Student: How does the starting nanobody sit on its target, ribonuclease VapC from Chloroflexota?

Target: MKSLLDTDTCVFWLRGSASVRNHLEAVDLESVAVSVVTLAELRYGADCSTCPEDNHQAIDNFVNGITILDTDSEVARSFGEIKARLRKEGKLIEDFDLLIAATAQVHNLCLVTNNVKHFNRIDDLRLENWVTK

Starting binder: QVKLEESGGGLVQAGRSLRLSCAASEHTSGVIRMGWFRQAPGKERESVAVISLGRGTTSYADSVKGRFTISRDNAKKTLYLQMNSLKPEDTAVYYCAAWTAFRDEFDSWGQGTQVTVSS

The two are predicted to dock like this:
Amino acid sequence: MKSLLDTDTCVFWLRGSASVRNHLEAVDLESVAVSVVTLAELRYGADCSTCPEDNHQAIDNFVNGITILDTDSEVARSFGEIKARLRKEGKLIEDFDLLIAATAQVHNLCLVTNNVKHFNRIDDLRLENWVTK
Amino acid sequence: QVKLEESGGGLVQAGRSLRLSCAASEHTSGVIRMGWFRQAPGKERESVAVISLGRGTTSYADSVKGRFTISRDNAKKTLYLQMNSLKPEDTAVYYCAAWTAFRDEFDSWGQGTQVTVSS
């Protein structure tokens, strides 16, 4: 397992992004994961949409064959360390993003995000952007 | 965006049948609904039939219920509209449309195919 997709990357894929599809097709699905936090955000987005049932089905189809990583005790410890460091530096980002970053660090994954400016604040976090070239 | 191409339109006598096809290509993995719309001269475009790709649920305009059937072939990525018992008031340009996940409306459209029903 090598890559953790953030929420925005998943939305790009769900909307049919050719760039994200091409990257995902170039790797084995067994090497790709999403955080349960991302899944929660996608489910909320589906429930806010004009066609919740269709969007939930799209999410189900997307995550079929992709590992979903839970927020466990190790992720919680990593979250606290990252958040405390960023607070001291005046560089805080939202808690859901911090949980996703902590998940990537605990599992030694590359975080795939279009929000590189946010996540660059976290040292030792490997980043890729599949949306741009 | 999904690329959509309609075919199967033409001139047909009232009471007869016609089947429209819509080939979908490029970026089709994000599509959650497809549908047929039509626009007669001087009128607004109206929904004819819609199908949910995940659940298979269909809906139809009241004016076509019992006469038209929407269906799809996932292997060929083709949407169909079977039009039976055609009437002159069915005369219109028919459009294929697709709805991408997490969009609020149909967001991709074909060029249209003319259906003309003569008396």

Tutor: All structures and binding effects here are model predictions, not experimental findings. Numbering runs sequentially along each chain, without an antibody scheme.

In the binder's CDR3, F102 nestles among target L14, G45, A46, N55 and I59, while R103 lies against the like-charged target R15. Binder R33 in CDR1 and R55 in CDR2 form salt bridges with target D54 and E53, respectively.

Student: Would it bind better or worse after R to L at position 33 and W to I at 99?

Tutor: Neither, it is predicted to be similar, so the start remains the current lead. Binder L33 still touches target C51 and D54 but cannot form the salt bridge, and I99 loses tryptophan's contact with C51. Both interactions seem dispensable.

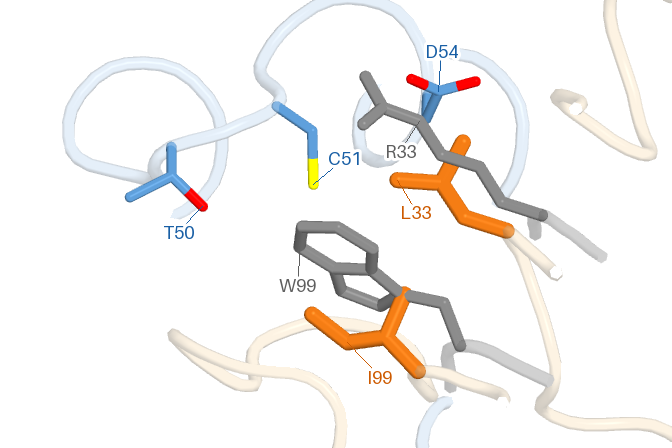
R to L at 33 and W to I at 99 near target T50, C51 and D54, with old side chains gray, new ones orange and target residues blue. The close-ups each come from a single predicted structure, whose polar contacts are dashed; the text goes by what most predictions agree on, which may be fewer bonds.

Student: Do S to L at position 29, A to P at 101 and F to L at 102 improve, impair or maintain predicted binding?

Tutor: They are expected to impair it greatly, and the variant cannot be placed reliably. In the lead, binder S29 hydrogen-bonds to target R21, A101 touches target L14, and F102 fills its pocket. Leucine might fill it less well, but any of the replacements could be responsible.

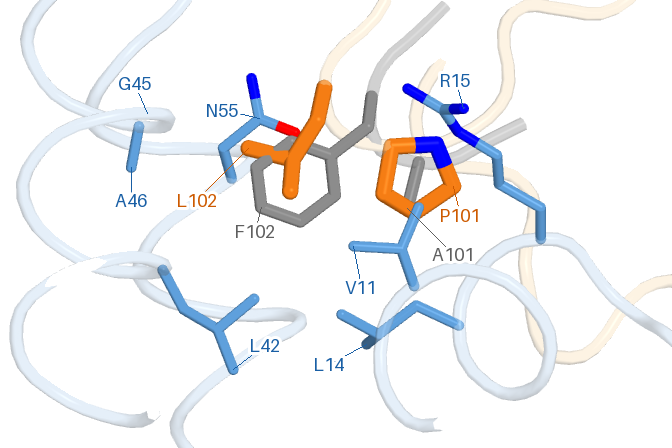
F to L at 102 and A to P at 101 near target L14, R15, G45 and N55.

Student: Which way does binding move with R to N at position 33, S to N at 52 and R to T at 103?

Tutor: Sharply downward in the prediction, with no dependable placement. Binder R33 and S52 both engage target D54 in the lead, and R103 touches target R15. Disturbing both D54 partners together may be costly, though nothing isolates that.

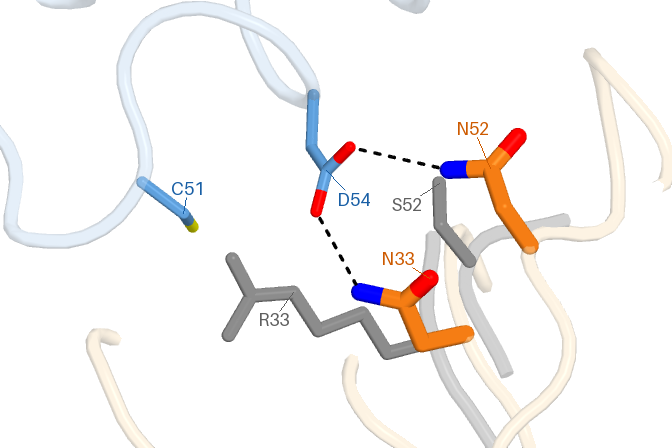
R to N at 33 and S to N at 52 beside target C51 and D54.

Student: Is predicted binding better or worse after D to F at position 104?

Tutor: Worse, the model suggests, and the binder's position becomes uncertain. Binder D104 only grazes target T50, which explains little. Perhaps this spot beside a target loop suits a small polar group better than a bulky ring.

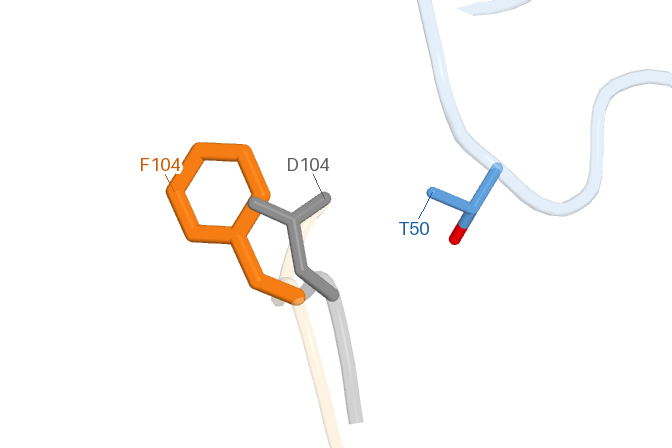
D to F at 104 beside target T50.

Student: What is your estimate for F to H at position 102?

Tutor: It is predicted to impair binding severely, leaving no settled arrangement. Histidine keeps a ring but is smaller and more polar, probably a poor match for the greasy target L14 and I59 that phenylalanine touches.

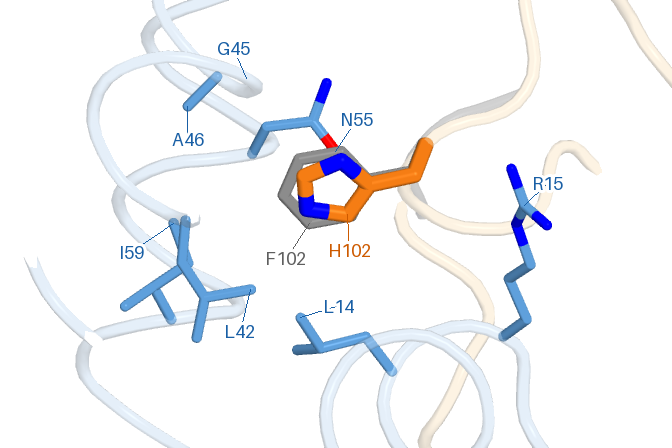
F to H at 102 among target L14, G45, A46, N55 and I59.

Student: And the direction for F to Q at position 102?

Tutor: Steeply downward, as modelled, again without a trustworthy fit. Glutamine has the same backbone to offer target R15 and N55 for hydrogen bonds, so the missing nonpolar ring is the likely cause.

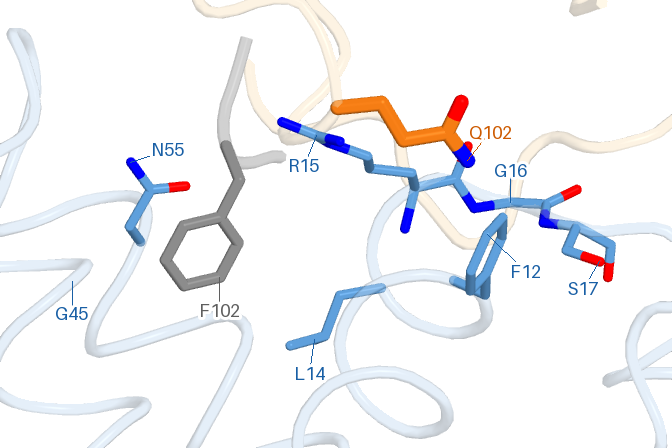
F to Q at 102, laid onto the lead's pose, near target L14, R15, G45 and N55.

Student: Better or worse with W to G at position 99 and F to G at 102?

Tutor: Far worse by prediction, with no clear docking. The side chains touching target C51 and filling the pocket both vanish, and two glycines may also loosen CDR3.

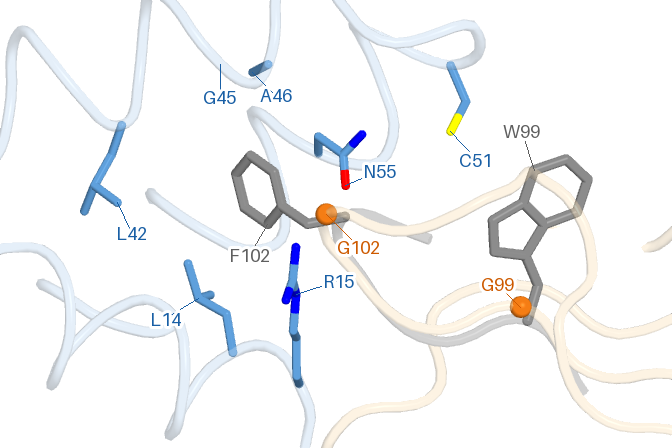
F to G at 102 and W to G at 99 near target L14, G45, C51 and N55.

Student: How would you judge S to Y at position 29?

Tutor: It is predicted to improve binding, and this variant becomes the current lead. Serine's hydrogen bond to target R21 gives way to a tyrosine resting against that residue. An aromatic face plausibly offers arginine's long, flat-ended side chain more surface.

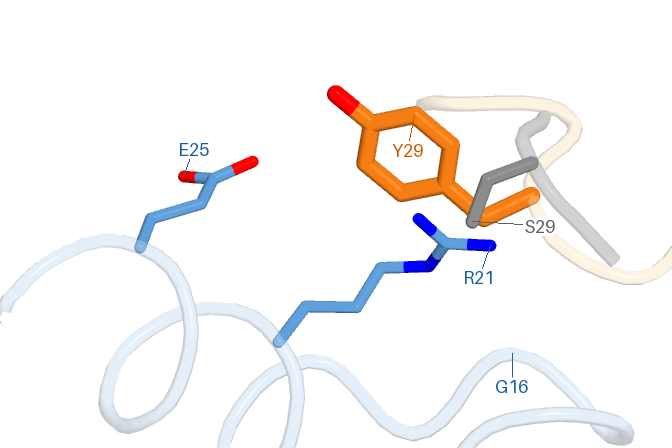
S to Y at 29 near target G16, R21 and E25.

Student: Where does binding go with Y to T at position 29 and F to H at 102?

Tutor: Far downward, the model says, and the placement is unreliable. The binder gives up its ring against target R21 and its pocket phenylalanine. H102 was already damaging alone, so we learn little about threonine.

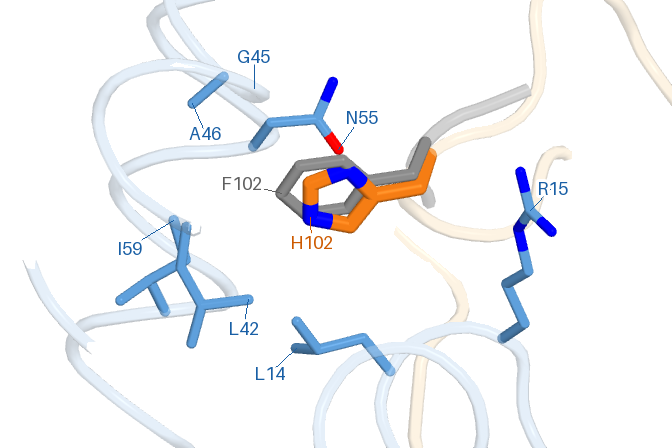
F to H at 102 near target L14, R15, N55 and I59.

Student: Would I to P at position 32, R to Y at 55 and R to Y at 103 be better or worse?

Tutor: Much worse, it is predicted, with no convincing complex. In the lead, binder I32 touches target D54, R55 pairs with target E53 and D54, and R103 adjoins target R15. Losing R55's charge or bending CDR1 with proline could each matter.

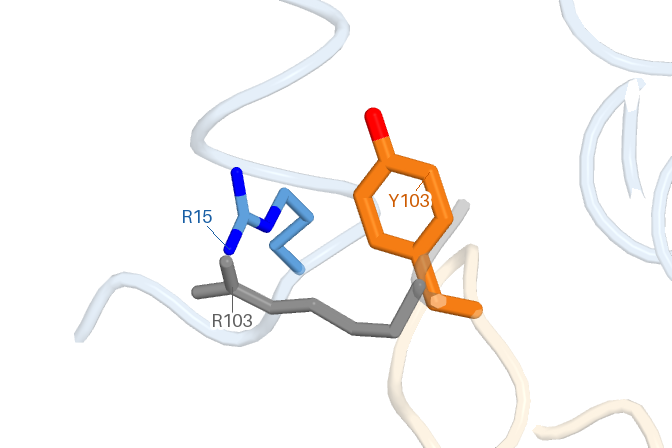
R to Y at 103 beside target R15.

Student: What do you expect from G to A at position 30 and W to Q at 99?

Tutor: Predicted binding improves, making this the current lead. The new side chains only skim the target, A30 near L14, R15 and G16, and Q99 near T50 and C51. Elsewhere, binder H27 gains a hydrogen bond to target R21 and Y29 one to target W13's backbone, while R33 loses its salt bridge. The gain may come from this resettling, and neither replacement can take sole credit.

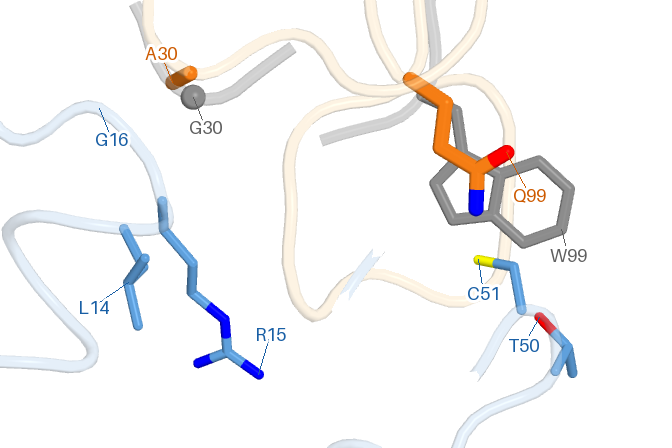
G to A at 30 and W to Q at 99 near target L14, R15, G16, T50 and C51.

Student: Which direction for I to R at position 32 and D to N at 104?

Tutor: Strongly downward in the model, with the docking unresolved. In the lead, binder I32 lies against target D54, and D104 now hydrogen-bonds to target T50. Arginine may crowd the site despite its suitable charge, or asparagine may weaken those bonds.

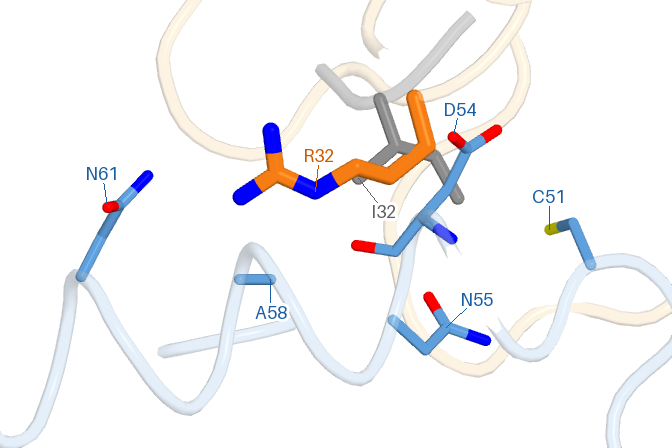
I to R at 32 near target C51, D54, N55 and A58.

Student: Better or worse after A to G at position 30, G to L at 54 and R to D at 103?

Tutor: Better, by prediction, and the current lead takes all three. Binder D103 forms a salt bridge with target R15, replacing a repulsive pairing. Binder L54 lies against target Q57 and A58, covering helix surface that glycine hardly reached. The restored G30 makes only faint contact, and the recently gained H27 and Y29 hydrogen bonds disappear. Charge matching and added packing are plausible causes, but their shares are unknown.

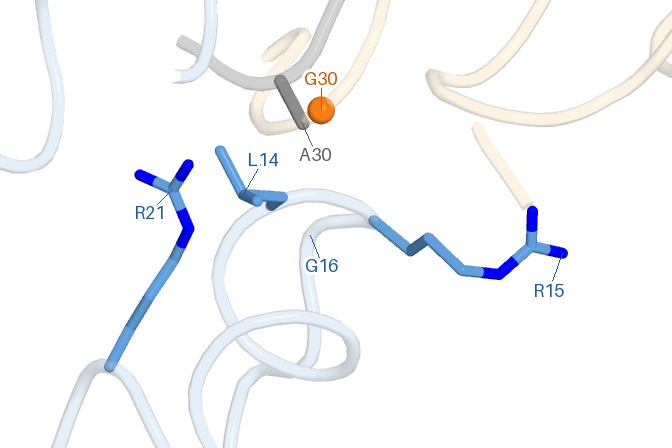
A to G at 30 near target L14, R15, G16 and R21.

Student: What is the estimate for G to S at position 30 and R to H at 55?

Tutor: They are expected to impair binding badly. Binder S30 meets target R15, while T100 and A101 lose their contacts with it. Binder H55 still touches target E53 and Q57 and hydrogen-bonds to E53's backbone, but the salt bridges to E53 and D54 are gone. A mostly neutral histidine probably serves this acidic patch poorly, though serine may contribute.

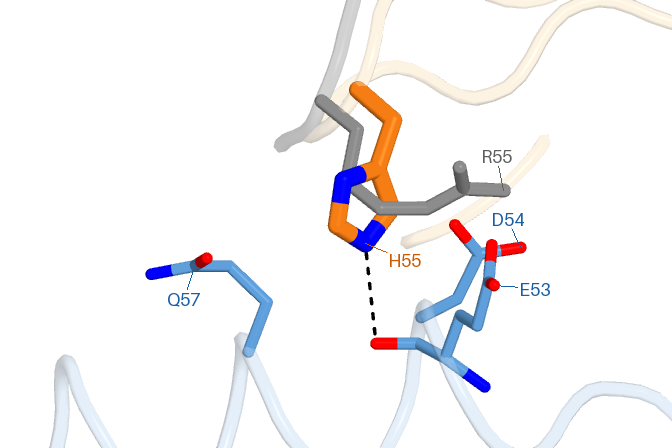
R to H at 55 beside target E53, D54 and Q57.

Student: And the direction for S to N at position 52, L to F at 54 and A to P at 101?

Tutor: Well downward, as computed. Binder N52 keeps the hydrogen bond to target D54, F54 adds contact with that residue, and P101 reaches target L14 and A58. But the binder shifts, and its Y29, R33 and R55 lose packing against target R21, D54 and E53, respectively. The added bulk may push it out of register.

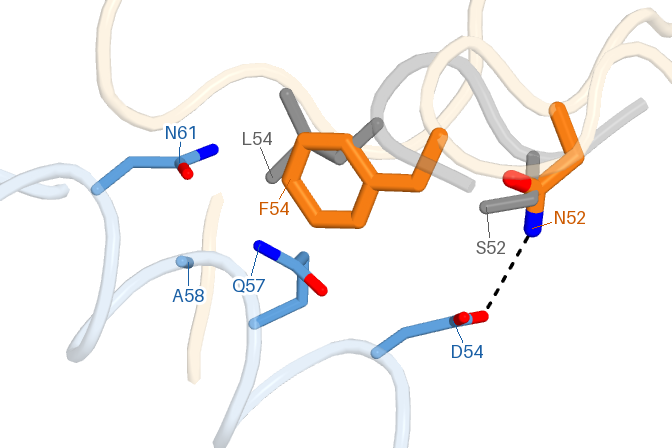
L to F at 54 and S to N at 52 near target D54, Q57, A58 and N61.

Student: Which design comes out best?

Tutor: The current lead, with S to Y at 29, G to L at 54, W to Q at 99 and R to D at 103. Its interface is confidently modelled, and its predicted binding is far better than the start's.

Final binder: QVKLEESGGGLVQAGRSLRLSCAASEHTYGVIRMGWFRQAPGKERESVAVISLLRGTTSYADSVKGRFTISRDNAKKTLYLQMNSLKPEDTAVYYCAAQTAFDDEFDSWGQGTQVTVSS

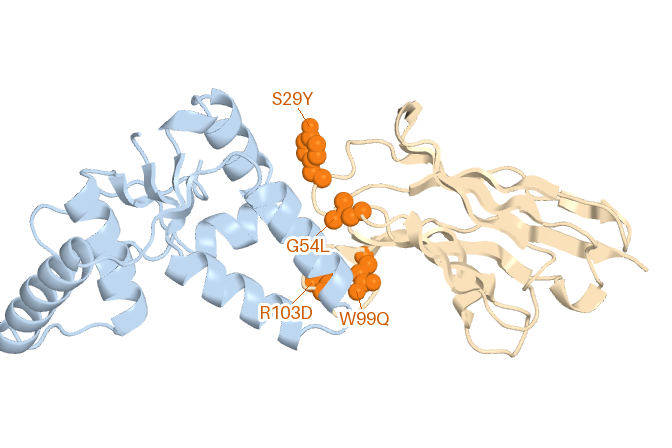
The final complex, target pale blue and binder pale orange, with side chains differing from the start as orange spheres.

Student: So what does this target want?

Tutor: The predictions favor phenylalanine at binder position 102, in the pocket by target L14 and I59, and tyrosine at 29 against target R21. With less certainty, since these were changed in combinations, they favor arginine at 55 for target E53 and D54, aspartate at 103 for target R15, and leucine at 54 over target Q57 and A58. They support keeping binder I32 and S52 against target D54, and D104 beside target T50, while 33 and 99 look more tolerant.

They argue against smaller or polar residues at 102, phenylalanine at 104 and, tentatively, losing the positive charge at 55 or adding bulk at 52, 54 and 101 together.